Client: The target is 2-amino-4-hydroxy-6-hydroxymethyldihydropteridine diphosphokinase, a folate biosynthesis enzyme from Corynebacterium. Its site spans helices, strands and loops, mixing aromatic and charged side chains. The binder is a 69-residue minibinder that meets it with its second and third helices.

Target sequence: MRAVLSIGSNMAESKQLLYTVFDEFAKETIAHSSIHLTAPWGVTDQADFLNAVLIVEVAEGPYALLRRCQKLEQNAHRVRERRWGPRTLDVDIVQIEGVTSNDPVLLLPHPWAHQRAFVLAPWLEADPTAKLGQESVEKLLNDVIKEA

Starting binder sequence: SLMEEFKQTFAEEVQKAKTGKEFYRIASEVFEKFKKLFLENGASLAELQLFYHEFDMLFKDFFREMFEN

Computed backbone of the complex, before any changes:
Amino acid sequence: MRAVLSIGSNMAESKQLLYTVFDEFAKETIAHSSIHLTAPWGVTDQADFLNAVLIVEVAEGPYALLRRCQKLEQNAHRVRERRWGPRTLDVDIVQIEGVTSNDPVLLLPHPWAHQRAFVLAPWLEADPTAKLGQESVEKLLNDVIKEA
Amino acid sequence: SLMEEFKQTFAEEVQKAKTGKEFYRIASEVFEKFKKLFLENGASLAELQLFYHEFDMLFKDFFREMFEN
């Protein structure tokens, strides 16, 4: 099945954390974005976010893919387990082609991706013809930018 | 700050959920309430992205603590 993964990290050495996801899916990746910096205007005082998108073809079902994504997050969290703080790596399933789900553990499509420039911009880079459900990702990104 | 009010309200409200569906509904209601407040207070694009990122992290952290362990 074909899935769109959105990955993000907001910690020092965040590129290395993102690379763990690229490495996990290396043989299954159809296309991916470069790493995008998602920083507030007026600069980082600790709010730099690095984001990327992967388009993958996987043989497992939706819940098995979710568990792979969660394991990557858990491995990254375990590195900082001795310190309270925000999550160091997010691995989200944005969409699985031909699949909808209202299961709270696995909402498909992702219910808020349409508002996330940090998802839509790298997704459009990886696939200029991308659609979130029936909506053009290019149109959605333009709407988000114009709302700001 | 409005961000601190959001974090406190989110934590208080989602802990009332007894099911994953209730959690999603409550979290969505808190999100929309505070999105409106951020916009009314003149939030920049950057400030909105910080709010969205914080919501996404809180959603996962609380949901997993309440329903997966």
């Amino acid at each position: 099945m074909r899935a769109v993964l959105s990955i993000g990290s907001n910690m020092a050495e965040s590129k290395q954390l993102l690379y763990t996801v690229f490495d996990e899916f290396a043989k299954e990746t159809i296309a991916h974005s470069s790493i995008h910096l998602t920083a507030p205007w007026g600069v980082t005082d600790q709010a730099d976010f690095l984001n990327a998108v992967l388009i993958v073809e996987v043989a497992e079902g939706p819940y098995a893919l979710l568990r792979r994504c969660q394991k990557l997050e858990q491995n990254a969290h375990r590195v900082r387990e001795r310190r309270w703080g925000p999550r160091t790596l997010d691995v989200d399933i944005v969409q699985i082609e031909g699949v909808t789900s209202n299961d709270p553990v696995l909402l498909l499509p992702h219910p808020w991706a349409h508002q996330r420039a940090f998802v839509l911009a790298p997704w459009l880079e990886a696939d200029p013809t991308a659609k979130l459900g029936q909506e053009s990702v290019e149109k959605l990104l333009n709407d988000v930018i114009k709302e700001a | 700050s409005l961000m601190e009010e959001f974090k406190q309200t989110f934590a208080e409200e989602v802990q009332k959920a007894k099911t994953g569906k209730e959690f999603y509904r409550i979290a969505s209601e808190v999100f929309e309430k505070f999105k409106k407040l951020f916009l009314e207070n003149g939030a920049s694009l950057a400030e909105l992205q910080l709010f969205y990122h914080e919501f996404d992290m809180l959603f996962k952290d609380f949901f997993r603590e309440m329903f997966e362990n």

Consultant: Every structure and binding effect we discuss is a computational prediction, with no laboratory measurement behind it. Each candidate is built on the running best and compared with it, beginning with the starting design.

Client: Take K60E. On binder helix 3, K60 forms salt bridges with target E73, D90 and D92.

Consultant: That mutation is expected to hurt. The bridges vanish, and E60 sits close to target E73. Placing a negative charge against this acidic patch probably turns attraction into repulsion.

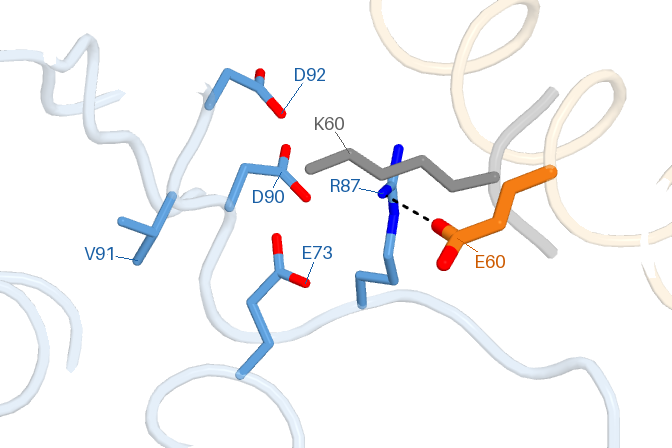
K60E beside target E73, D90 and D92, with the old side chain gray, the new one orange and target residues blue. The close-ups each come from a single predicted structure, whose polar contacts are dashed; the text goes by what most predictions agree on, which may be fewer bonds.

Client: What about Q49M? Binder Q49, on helix 3, only grazes target T38, A117 and F118.

Consultant: Little change is expected, so Q49 stays. Methionine rests against target R116, A117 and F118, but the closer fit brings no apparent advantage.

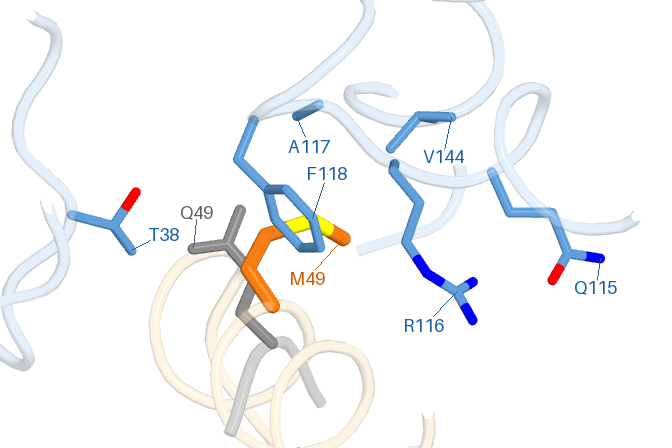
Q49M with target R116, A117 and F118.

Client: And H53M? A turn further along, binder H53 lies against target F49.

Consultant: It comes out about even and is set aside. M53 reaches target T38, F49 and F118, and contacts form elsewhere along helix 3, while binder F31 leaves target W112. The gains and the loss may cancel.

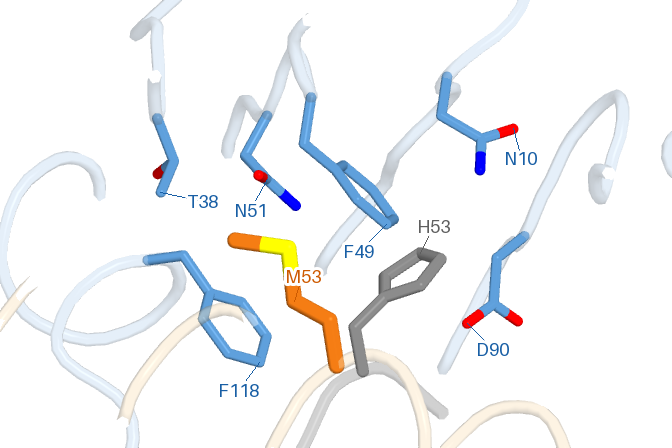
H53M among target T38, F49, N51 and F118.

Client: How does F59D+F63M fare? On helix 3, F59 touches target W112, and F63 covers target P104 and V105.

Consultant: The pair is expected to hurt. M63 keeps the same partners, but D59 hardly reaches W112. Trading an aromatic ring for a short, charged group beside tryptophan is the likelier cause, though neither mutation is assessed alone.

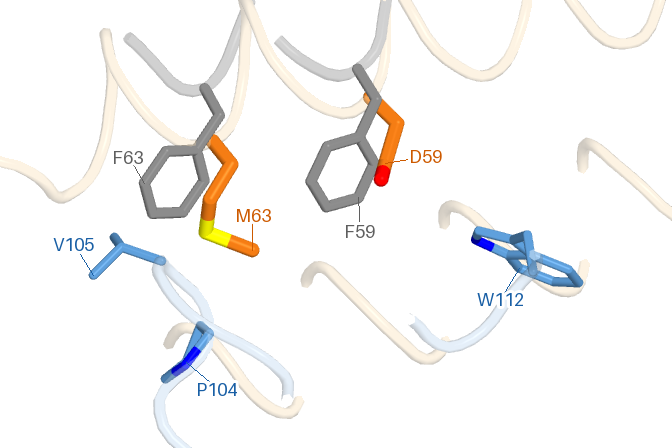
F59D+F63M with target P104, V105 and W112.

Client: Consider D56Y+R64H, also on helix 3. D56 forms a salt bridge with target R116. R64 forms one with target E73, while lying near the similarly charged target R87.

Consultant: This candidate is expected to hurt badly. Its placement on the target is too uncertain to describe new contacts. Lost charge pairing or crowding by tyrosine could be responsible, and the blame cannot be divided.

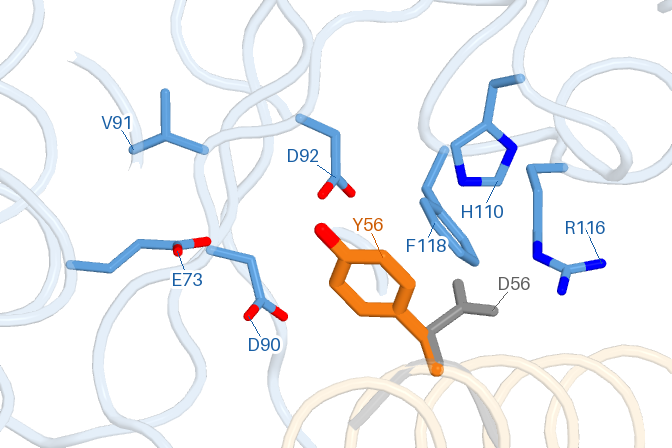
D56Y, overlaid on the earlier design's pose, near target D92, R116 and F118.

Client: On binder helix 2, S28 just brushes target W112. What does S28N do?

Consultant: It is expected to help, and this candidate becomes the running best. N28 both hydrogen bonds to W112 and lies against it. The longer amide side chain seems to span a gap that serine leaves open.

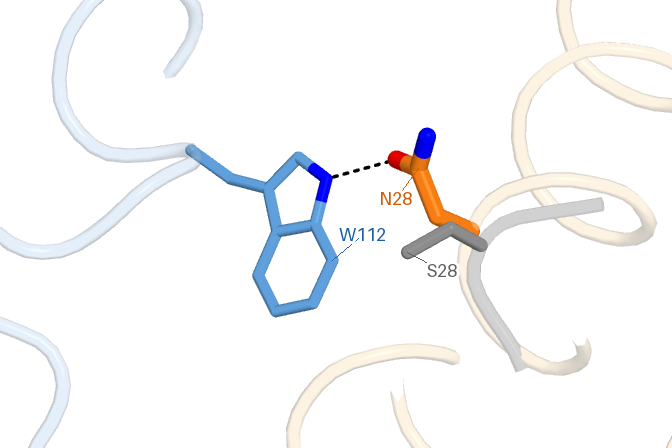
S28N beside target W112.

Client: Then K35Q, where binder K35 on helix 2 hydrogen bonds to target Q115?

Consultant: No real difference is expected, and lysine remains. Q35 makes only glancing contact with Q115, suggesting that this hydrogen bond is worth little. Water often competes well for such polar partners.

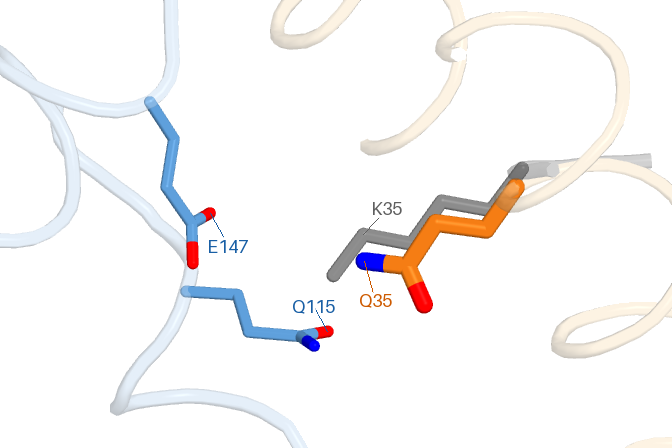
K35Q with target Q115 and E147.

Client: E68S changes a binder loop residue that skims target Q70 and V105.

Consultant: The prediction is essentially unchanged, so it is not kept. S68 has no lasting contact with the target, while binder H53 gains a hydrogen bond to target N51. Position 68 looks peripheral.

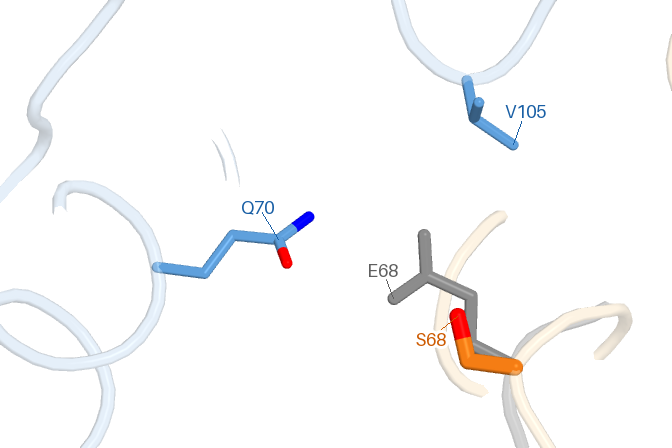
E68S near target Q70 and V105.

Client: What of Y52F? Binder Y52, on helix 3, sits against target Q115, R116 and F118.

Consultant: It is expected to neither help nor hurt, and Y52 stays. Phenylalanine keeps those partners, although binder D56 now lies near the like charge of target D92. The ring appears to matter more than its hydroxyl.

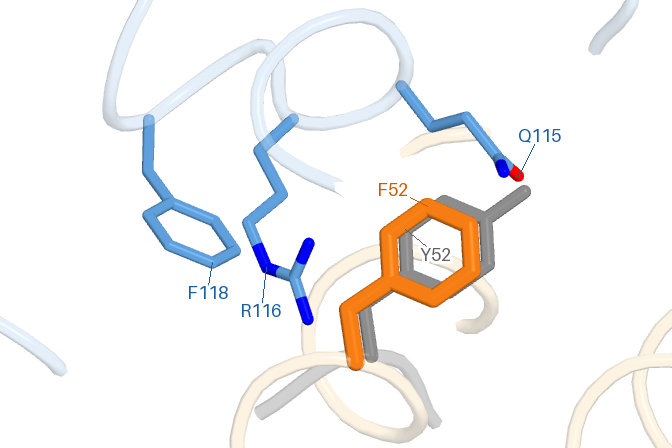
Y52F against target Q115, R116 and F118.

Client: And F31Q? On helix 2, the binder's F31 leans on target W112 and Q115.

Consultant: This is expected to help a great deal, and it joins S28N in the running best. Q31 hydrogen bonds to target R116. Elsewhere, binder Y24 meets target P104 and bonds to its backbone, binder H53 bonds to target N51, and binder K35 loses its bond to target Q115. An amide can accept a hydrogen bond from arginine, which may suit this spot better than a bulky ring and let the helices settle differently.

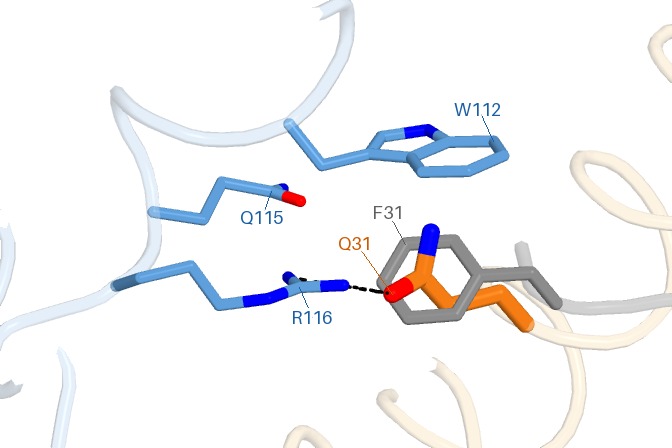
F31Q with target W112, Q115 and R116.

Client: How about F63Y, at the helix 3 ring that covers target P104 and V105?

Consultant: The added hydroxyl is expected to hurt. Y63 retains V105 but loses P104, and binder Y24 also loses its contacts with that proline. This nonpolar patch may accommodate a polar ring tip poorly.

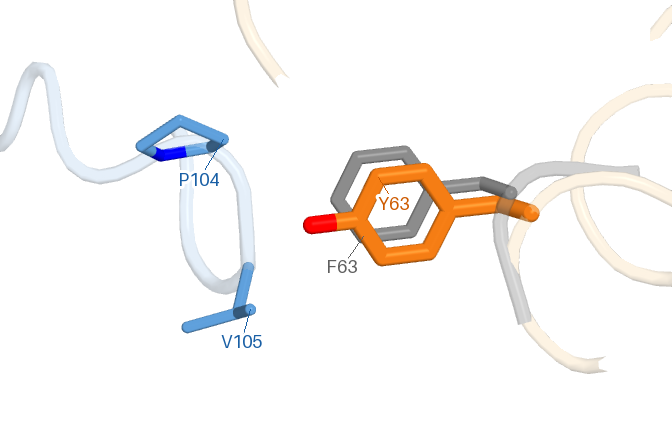
F63Y beside target P104 and V105.

Client: Now M57L+E68M. Binder M57, on helix 3, lightly touches target N10 and R87, and E68 skims target Q70 and V105.

Consultant: Together they are expected to be neutral, and neither is carried forward. L57 settles on target F49 and M68 on target V105. These added contacts don't explain the lack of gain.

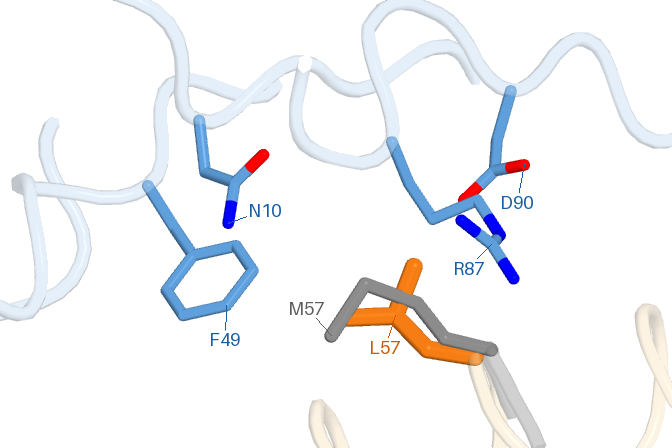
M57L among target N10, F49 and R87.

Client: What happens with Q49W+M57H? In the running best, binder Q49 hydrogen bonds to the backbone of target Q115 and A117 and rests on A117 and F118. M57 still grazes target N10 and R87.

Consultant: The combination is expected to hurt severely. W49 contacts target T38, A117 and F118 without the backbone bonds, while H57 touches target R87 and bonds to target D90. Binder L45 comes away from target V144 and I145. Tryptophan may be too large here, but the histidine could also contribute.

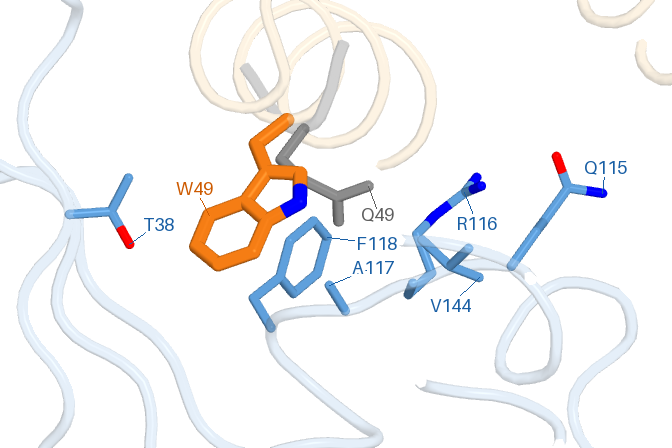
Q49W with target T38, A117, F118 and V144.

Client: And L39I+Q49I? Binder L39, on helix 2, has faint contact with target E147 and A148, and Q49 has the partners just described.

Consultant: These mutations are expected to hurt a lot. I39 has no stable target contact, and I49 keeps only target F118. Binder L45 again loses target V144 and I145, and binder Y52 loses target Q115. Isoleucine branches close to the backbone and may fit either helical position awkwardly.

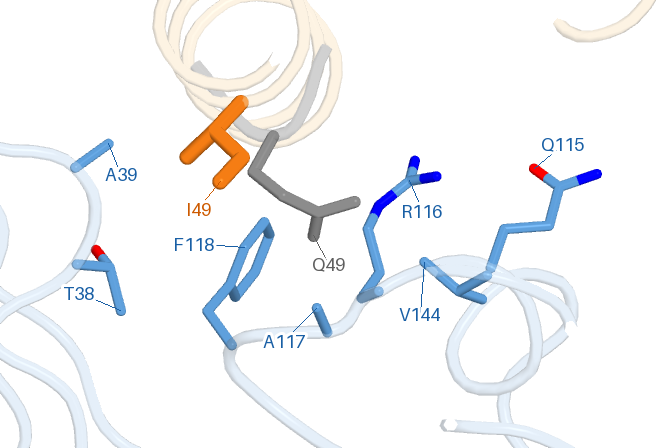
Q49I with target Q115, A117, F118 and V144.

Client: What about Q49L alone, replacing the same glutamine at target Q115, A117 and F118?

Consultant: It is predicted to be on a par with the running best, which keeps Q49. Leucine lies against target T38, A117 and F118, perhaps making up for the missing backbone bonds. Binder L45 loses target V144 and I145 here too, so that loss alone is unlikely to explain the previous two outcomes.

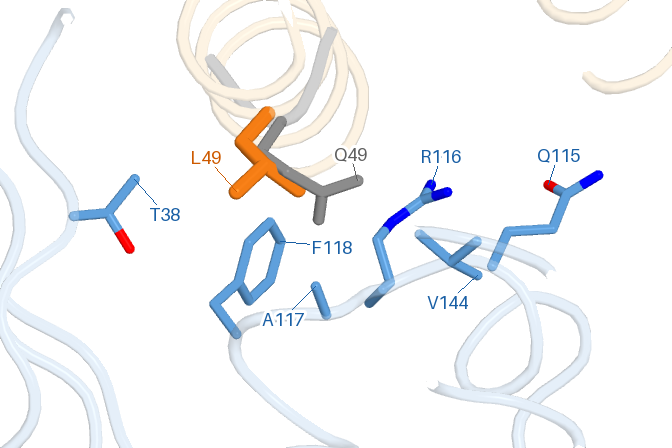
Q49L with target T38, A117 and F118.

Client: Take K21E+F59Y. Binder K21, on helix 2, is only just in reach of target N102 and P104, and F59 rests on target W112.

Consultant: The pair is expected to help, and both enter the running best. E21 sits against target P104, and Y59 stays on W112. Binder Q31 gains contact with W112 and binder K60 with target R87, although binder Y24 lets go of P104. Fuller coverage of the tryptophan may contribute, but neither mutation can be credited separately.

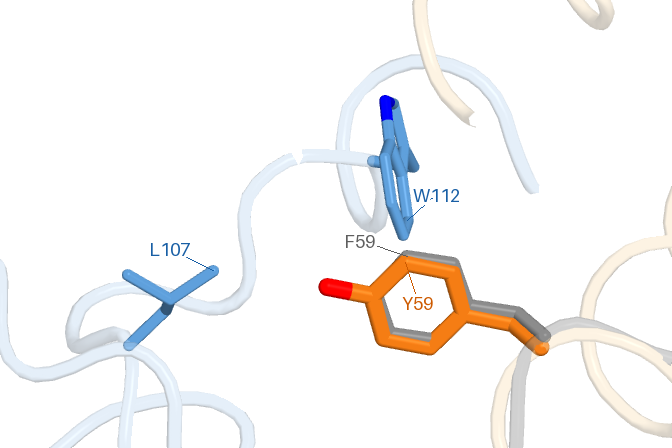
F59Y beside target L107 and W112.

Client: How does K35H compare? Binder K35 now forms a salt bridge with target E147.

Consultant: Histidine is expected to hurt. It scarcely reaches target Q115 or E147, and binder A46 replaces E47 against target W41. Losing the salt bridge is a plausible cause. The neutral K35Q comes from a design where lysine has only a hydrogen bond to give up.

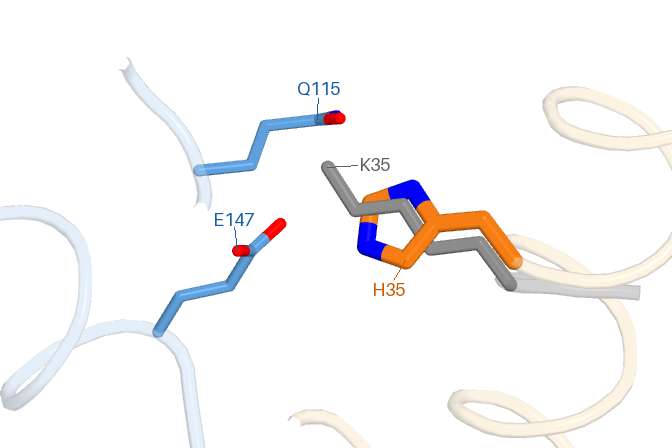
K35H with target Q115 and E147.

Client: And L50N+F55H, on helix 3? L50 touches target P40, W41 and F49, while F55 lies on target W112.

Consultant: No appreciable shift is expected, so neither is adopted. N50 keeps only faint contact with P40 and F49, and H55 still lies on W112. The leucine's contacts seem dispensable, and histidine's flat ring may stand in for phenylalanine.

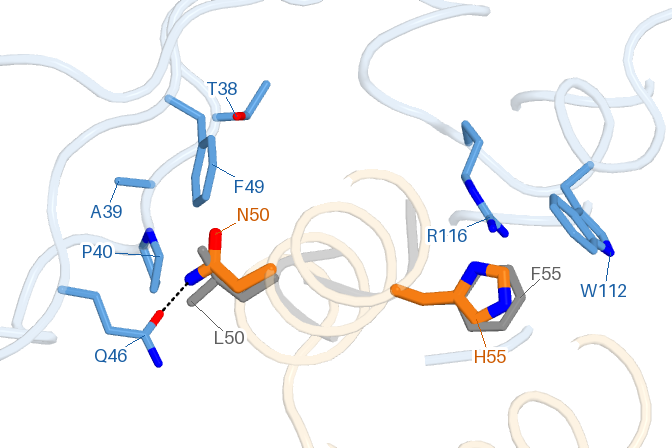
L50N+F55H with target P40, F49 and W112.

Client: What does L50A do to that leucine's patch on target P40, W41 and F49?

Consultant: Predicted binding stays about level, and L50 remains. Alanine touches only W41, again suggesting that a large nonpolar side chain adds little here.

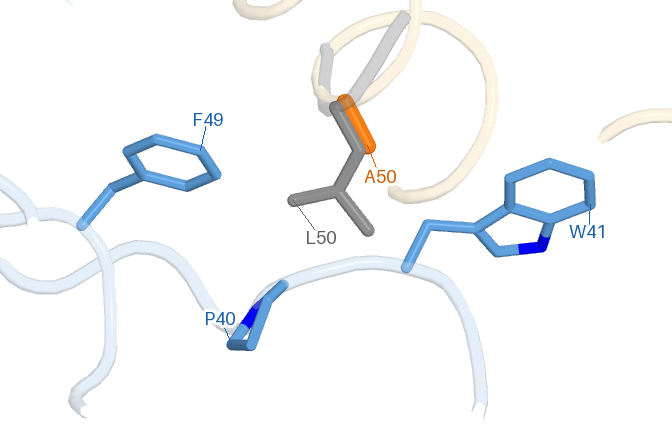
L50A near target P40, W41 and F49.

Client: Which design is best overall?

Consultant: The one carrying K21E+S28N+F31Q+F59Y. Together these mutations are expected to help greatly relative to the start, and the interface is predicted with confidence.

Final binder sequence: SLMEEFKQTFAEEVQKAKTGEEFYRIANEVQEKFKKLFLENGASLAELQLFYHEFDMLYKDFFREMFEN

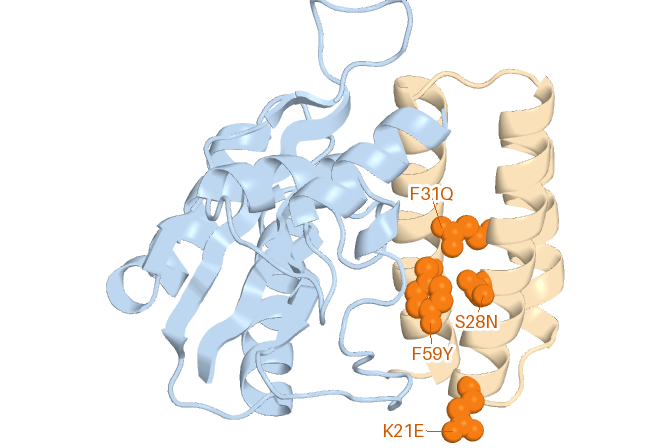
The final complex, with the target pale blue, the binder pale orange and the side chains of K21E+S28N+F31Q+F59Y as orange spheres.

Client: So what does this target want from a binder?

Consultant: The predictions favor surrounding target W112 with rings at binder positions 24, 55 and 59 and amides at 28 and 31. N28 hydrogen bonds to that tryptophan, and Q31, the largest gain from one mutation, bonds to target R116.

They also favor complementary charges: binder K60 against target E73, D90 and D92, and binder K35 against target E147. Binder D56 and R64, facing target R116 and E73, look worth keeping, though they are only changed together. At binder position 63, phenylalanine suits target P104 and V105 better than tyrosine does. Near target F118, binder position 52 accepts either ring, and position 49 accepts glutamine, leucine or, in the starting design, methionine. Binder positions 50 and 68 appear forgiving.

The predictions argue against reversing the charge at binder position 60 or placing histidine at 35. With less certainty, because the evidence comes from paired mutations, they also disfavor aspartate at 59 and tryptophan or isoleucine at 49. Extra nonpolar contact alone tends to bring little predicted gain, so they favor matching each polar group to a partner while keeping the rings around target W112.